# Designing a minibinder against a UvrD-like helicase domain

The target is the UvrD-like helicase C-terminal domain-containing protein from Lachnospiraceae.

Target sequence: MHKTTEHDGKFWVHENDIAGYMDTYNPIQLRYDKRTKVNMQFETMNFGSAKGLTFNRVLIYPTQPMLNWLSGKSKDMKDESRSKFYVAVTRARYSVAFVYKTKHLPSNDIGVKWMPK

Starting binder, the first template: MSNKEIEKALEEKILFLYLYMSNKNYEKYKKKLHKFAEAYDNADEKDKKEILKELEKFIKIVEKERKEELKKQ

The two are predicted to dock like this:
Amino acid sequence: MHKTTEHDGKFWVHENDIAGYMDTYNPIQLRYDKRTKVNMQFETMNFGSAKGLTFNRVLIYPTQPMLNWLSGKSKDMKDESRSKFYVAVTRARYSVAFVYKTKHLPSNDIGVKWMPK
Amino acid sequence: MSNKEIEKALEEKILFLYLYMSNKNYEKYKKKLHKFAEAYDNADEKDKKEILKELEKFIKIVEKERKEELKKQ
Repeated sequence: MHKTTEHDGKFWVHENDIAGYMDTYNPIQLRYDKRTKVNMQFETMNFGSAKGLTFNRVLIYPTQPMLNWLSGKSKDMKDESRSKFYVAVTRARYSVAFVYKTKHLPSNDIGVKWMPK
Repeated sequence: MSNKEIEKALEEKILFLYLYMSNKNYEKYKKKLHKFAEAYDNADEKDKKEILKELEKFIKIVEKERKEELKKQ
């Protein structure tokens, strides 16, 4: 039985910390499509291909429109992007993490910055 | 509301709940969140409108609880 106190919820993972995060929590990597470069050592699936599947944990590589929406810079997304993002976010039993590349978190209102040990 | 508008509303509200809910409240509500997502994923057209009504009731409950928590600070 999964314990409810271990890394549940929403997190931000800096691109430099992806390998450590993958080794620690073993999420599936989710991306919009093949144009997004991911950590090739680990299992990856496109957002749409994950529809109907369930995973313990996911690591999402957001597109720029998704980052804009998460950060509040945009109030809307195109229907296809929103629906695929919905699929990605709703796949996980325990945690959803988002990759970011900037110095600071894209949003102060969503998720917790993951700090490697 | 058109069917596309209902789908947009459902996806946005479910996304909002998954993303903006604190990790503590996520643990409390995650089973109910997963049930709303599953219901939407499997819904036919008329079911989507009913799911939206139930989701709006749930959001009001969560918002009321958040307001009560802030008063204790």

All structures and binding changes here come from a computational model that judges predicted interfaces, and none is measured.

1. What follows from swapping E to L at position 11, I to L at 14, H to F at 34 and Y to K at 40? Binder E11 bonds with target R82 and S83, I14 and Y40 touch target Y86, and H34 bonds to target R93's backbone. Result: The swaps are predicted to impair binding greatly. L11 keeps its neighbours but loses both bonds, a plausible cost, while F34 and K40 make no lasting contact.

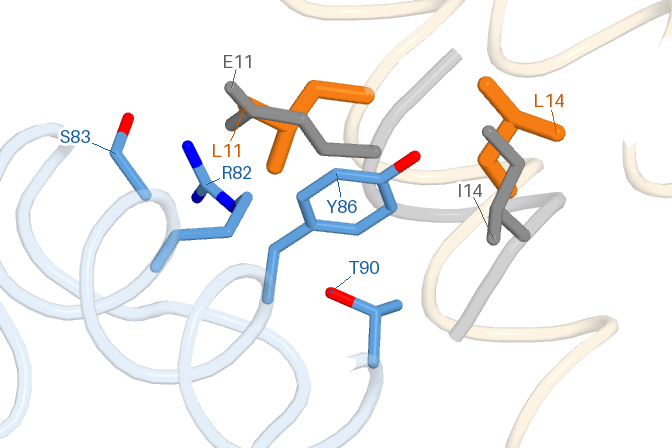
Swaps at 11 and 14 (old side chains gray, new orange) beside target R82, S83 and Y86 (blue). Throughout, dashed lines are the polar contacts of just the one model drawn; the text follows the consensus of the predictions, so the two can differ.

2. How about N to F at position 23 and D to N at 41, in helix 2? Binder N23 hydrogen-bonds to target K10, and D41 bonds with target Y86 and R91. Result: By the model, this design is far less likely to bind. F23 loses contact, and neutral N41 gives up the salt bridge to target R91. The bulky ring may fit poorly beside target K10.

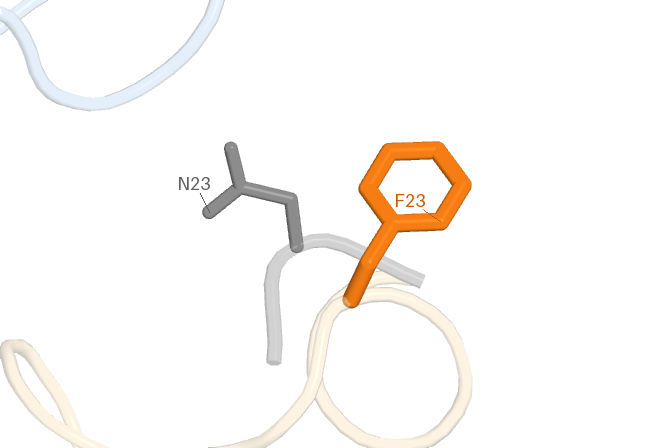
N to F at position 23, with the old binder overlaid on the new pose.

3. What happens with L to I at position 19 and A to H at 37? Binder L19 rests against target W69, V89, F98 and I110, and A37 against target T90. Result: The pair is predicted to impair binding. I19 trades target V89 for L70, and H37 adds a bond to target T90's backbone. These contacts do not explain the setback.

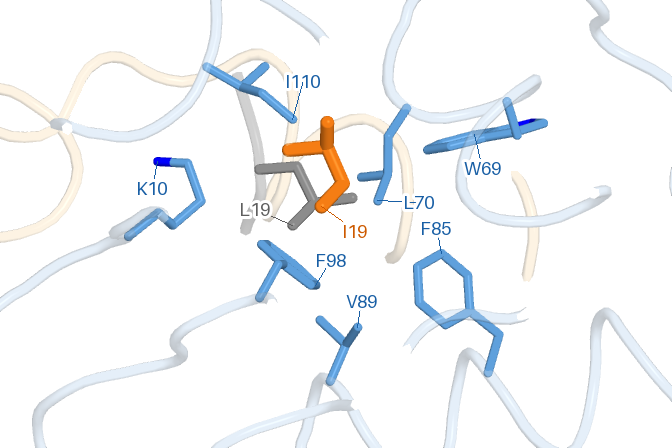
L to I at position 19, among target W69, L70, F98 and I110.

4. What of Y to L at position 20 and N to Q at 23? Binder Y20 lies against target D109 and I110, and N23 against target G9 and K10. Result: Binding is less likely, by the model. Q23 keeps the bond to target K10's backbone and reaches target D8 and V112, but L20 loses contact, which may outweigh those gains.

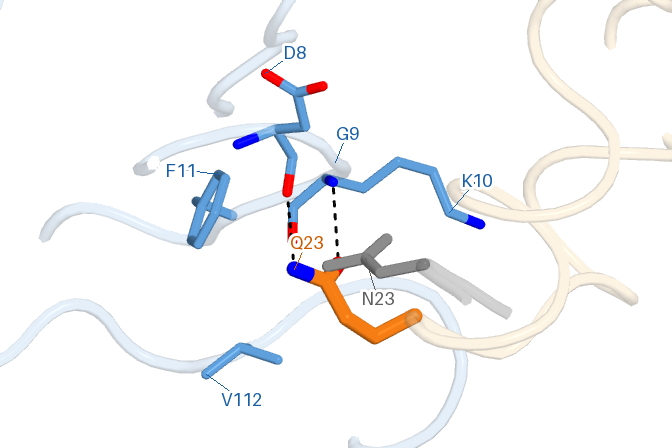
N to Q at position 23, near target D8, K10 and V112.

5. Binder E11 and E12 meet target R82, N23 meets target K10, and D41 pairs with target R91. What if we swap E to I at position 11, E to D at 12, N to V at 23 and D to E at 41? Result: This set is predicted to impair binding severely. D12 and E41 form salt bridges, but I11 touches only target Y86, and V23 moves to target D109, G111 and V112. Losing the original polar bonds at 11 and 23 probably contributes.

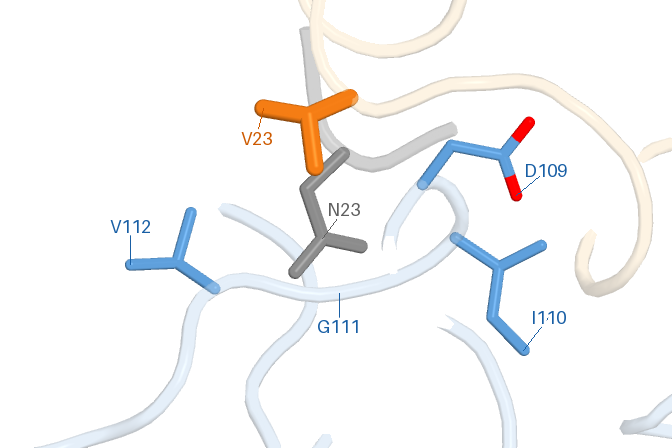
N to V at position 23, near target D109, G111 and V112, with the old binder overlaid on the new pose.

6. How do L to K at position 19 and Y to W at 26 fare? Binder L19 occupies the hydrophobic patch around target W69, and Y26 touches target G9. Result: Predicted binding is about unchanged, so the template stays. K19 lies along target W69, L70 and I110 and bonds to W69's backbone, while W26 gains contacts including target V96. Lysine's long carbon chain may stand in for leucine.

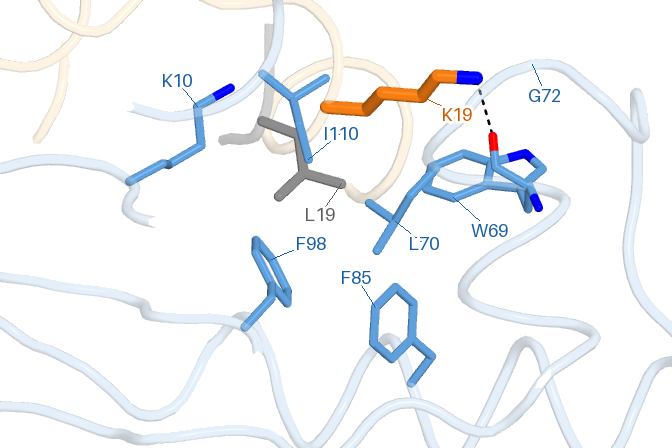
L to K at position 19, beside target W69, L70 and I110.

7. What does removing two hydroxyls do, with Y to F at positions 18 and 26? Binder Y18 sits on target V89 and T90, and Y26 on target G9. Result: The design is about as likely to bind, by the model, and is not kept. Both rings retain their contacts, suggesting that the hydroxyls add little.

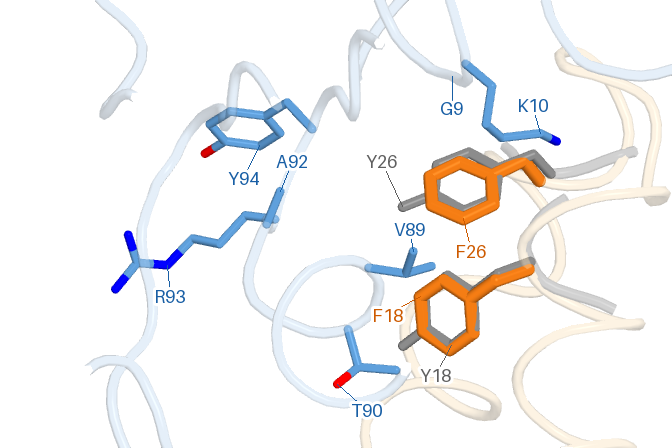
Y to F at positions 18 and 26, near target G9, V89 and T90.

8. Binder E11, I14, L15 and Y40 all touch target Y86. What comes of E to N at position 11, I to L at 14, L to W at 15 and Y to R at 40? Result: The model makes binding far less likely. The binder shifts, taking N11, W15 and R40 toward target residues around A92 and R93 and leaving L14 without contact. Tryptophan may be too large for leucine's place by target W69 and F85.

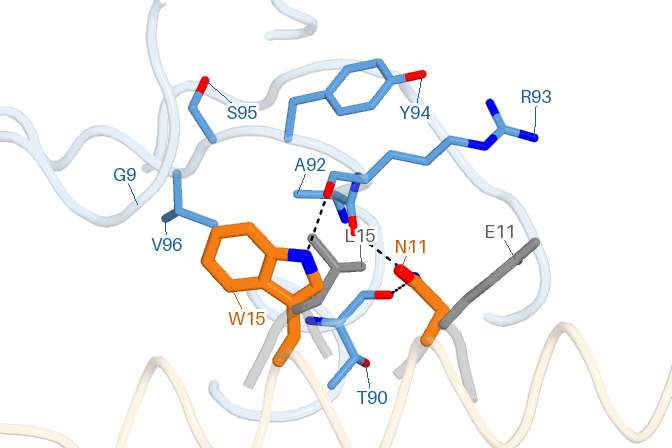
Swaps at 11 and 15, near target T90, A92 and R93, with the old binder overlaid on the new pose.

9. What about Y to D at position 18, L to K at 19, Y to F at 20 and K to L at 30? Binder Y18, L19 and Y20 together cover target V89 and I110, while K30 pairs with target D8. Result: These swaps are predicted to impair binding sharply. D18 gains a salt bridge to target K10, but F20 loses contact and L30 only grazes target R93. Replacing a ring with a charge beside hydrophobic target V89 may be costly.

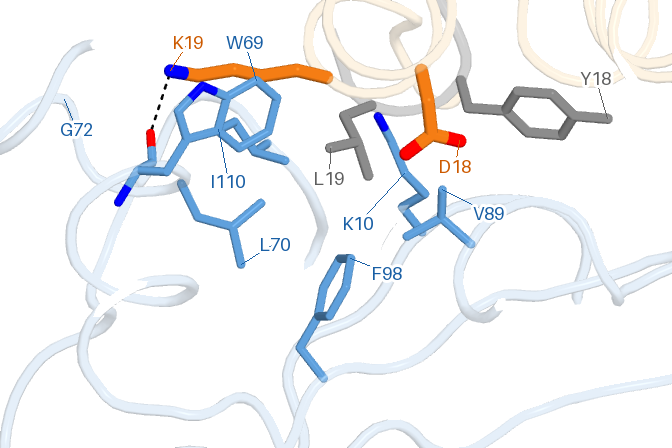
Swaps at 18 and 19, near target K10, W69 and V89.

10. Where does L to K at position 19 lead alongside M to F at 21? Binder L19 touches the target's W69 patch, and loop residue M21 bonds to target K10 through its own backbone. Result: The model sees little change in binding, and the template stands. K19 again bonds to target W69's backbone. F21 keeps its backbone bond, which presumably does not require methionine.

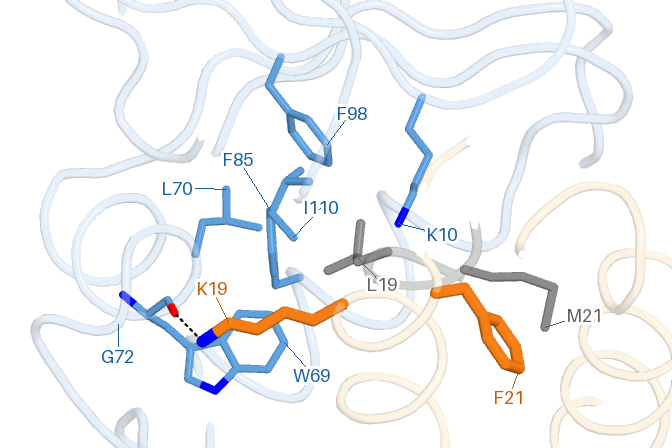
Swaps at 19 and 21, near target K10, W69 and I110.

11. And Y to F at position 18 with L to K at 19? Binder Y18 touches target V89 and T90, and L19 the target's W69 patch. Result: The pair is predicted to improve binding, and this design becomes the template. F18 now nestles against target K10, V89, V96 and F98, while K19 bonds to target W69's backbone. Neither swap brings a gain in its earlier pairings, so they may cooperate, with lysine leaving room for the ring near target F98.

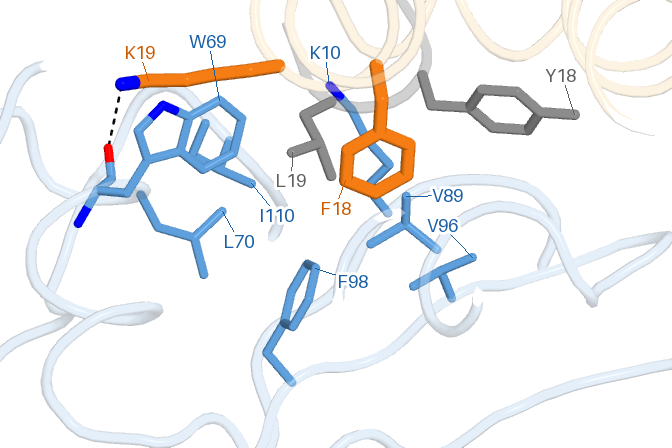
Swaps at 18 and 19, among target W69, V89, V96 and F98.

12. How does this template respond to Y to F at position 26 and D to E at 41? Binder Y26 touches target G9 and K10, and D41 bonds with target Y86 and R91. Result: Predicted binding holds about level, and neither swap is kept. Both new residues preserve those interactions, and E41's added packing against target Y86 seems to matter little here.

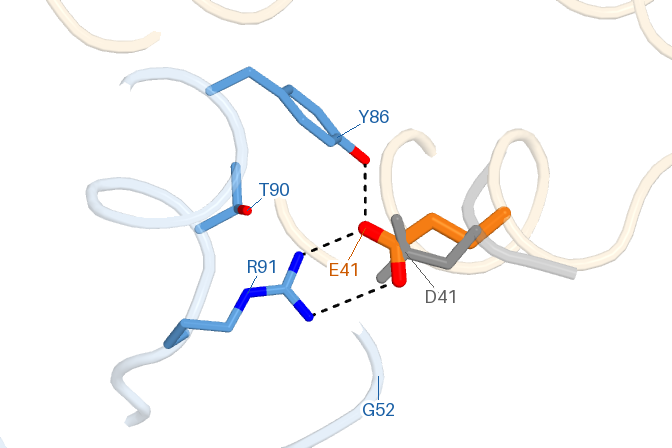
D to E at position 41, beside target Y86 and R91.

13. Binder K8 and E11 touch target R82, while A37 and Y40 touch target Y86. What follows from K to W at position 8, E to Q at 11, A to V at 37 and Y to I at 40? Result: By the model, the design is less likely to bind. W8 still touches target R82, but Q11 loses the salt bridge to it, and V37 and I40 largely leave target Y86. Either loss could contribute.

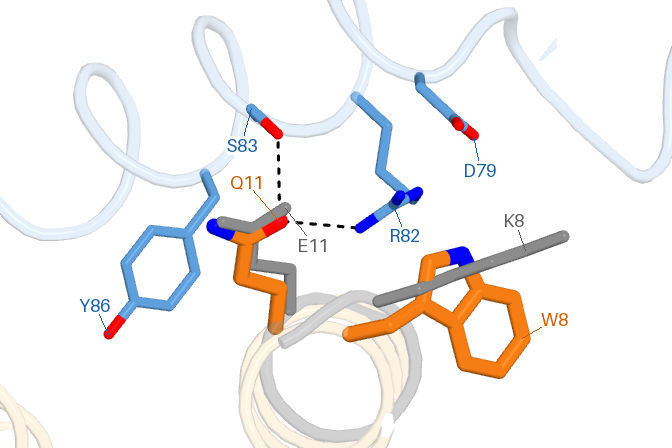
Swaps at 8 and 11, near target R82, S83 and Y86.

14. What happens with E to D at position 12, E to M at 27, K to M at 30 and D to T at 41? Binder E12 touches target R82, E27 and K30 meet target D8, and D41 holds target Y86 and R91. Result: Binding is predicted to stay much the same, so the template remains. M30 and T41 lose salt bridges, but D12 gains one with target R82, and M27 reaches target T4 and Y94. Gains may offset losses.

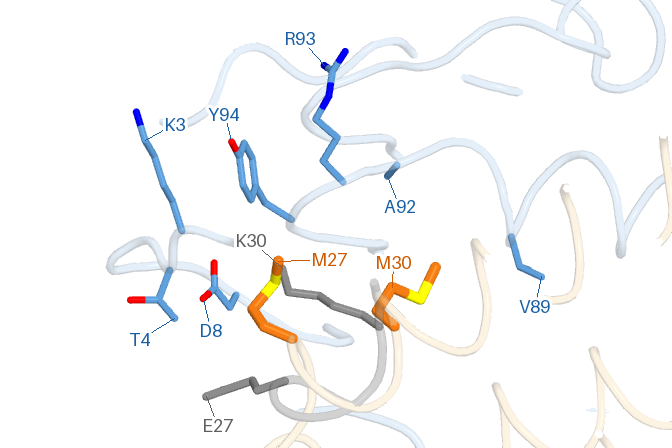
Swaps at 27 and 30, near target T4, D8 and Y94.

15. How do K to T at position 19 and M to D at 21 fare? Binder K19 touches target W69, L70 and I110, and M21's backbone bonds to target K10. Result: Together they are predicted to impair binding. D21 keeps its backbone bond, but T19 loses target L70 and the bond to target W69, perhaps because it is too short.

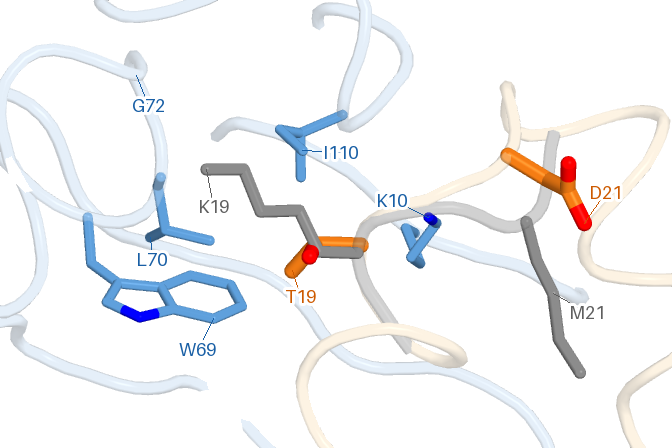
Swaps at 19 and 21, near target K10, W69 and L70.

16. What of N to Q at position 23, H to I at 34, D to E at 41 and E to K at 50? Binder N23 bonds to target K10, H34 to target A92, and D41 to target Y86 and R91. E50, in helix 3, has no lasting target contact. Result: This design is more likely to bind, by the model, and becomes the template. Q23 adds packing against target G9, K10 and V112, and E41 against target K51 and Y86. I34 only brushes the target, and K50 stays clear. The longer side chains at 23 and 41 may help, but no swap is isolated, and both appear earlier without a gain.

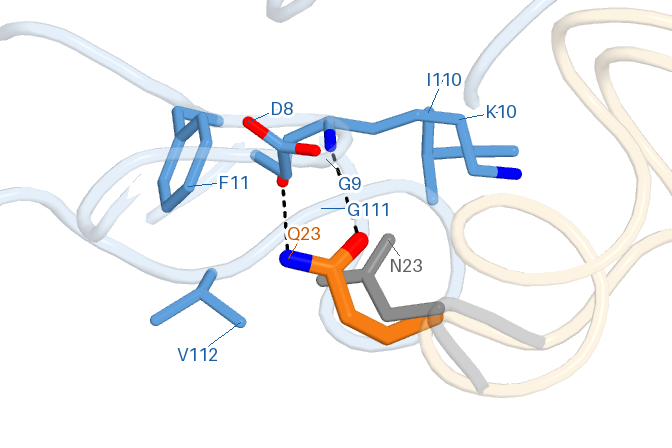
N to Q at position 23, beside target G9, K10 and V112.

The best design comes from trial 16 and, by the model, is far more likely to bind than the start. It carries F18, K19, Q23, I34, E41 and K50: MSNKEIEKALEEKILFLFKYMSQKNYEKYKKKLIKFAEAYENADEKDKKKILKELEKFIKIVEKERKEELKKQ

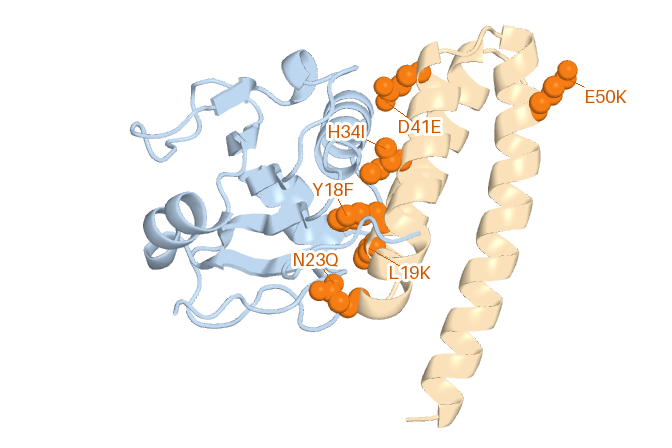
The final complex, with the target pale blue, the binder pale orange and changed side chains as orange spheres.

What does this target want from a binder? Since swaps come in groups, each position's role is an inference. In helix 1, the predictions favor an acid at 11 for target R82 and S83, and aliphatic side chains at 14 and 15 against target Y86. They also favor F18 on target V89, V96 and F98, paired with K19, whose chain covers hydrophobic surface while its tip can bond to target W69's backbone.

In helix 2, the predictions favor an amide at 23 beside target K10, a ring at 26 by target G9, and small A37, aromatic Y40 and acidic E41 around target Y86. The salt bridges at binder positions 30 and 41 appear replaceable when other contacts compensate. The swaps to avoid, on these predictions, are those that remove the charge at 11 or place tryptophan at 15, an acid at 18, a beta-branched residue at 19 or a hydrophobic one at 23.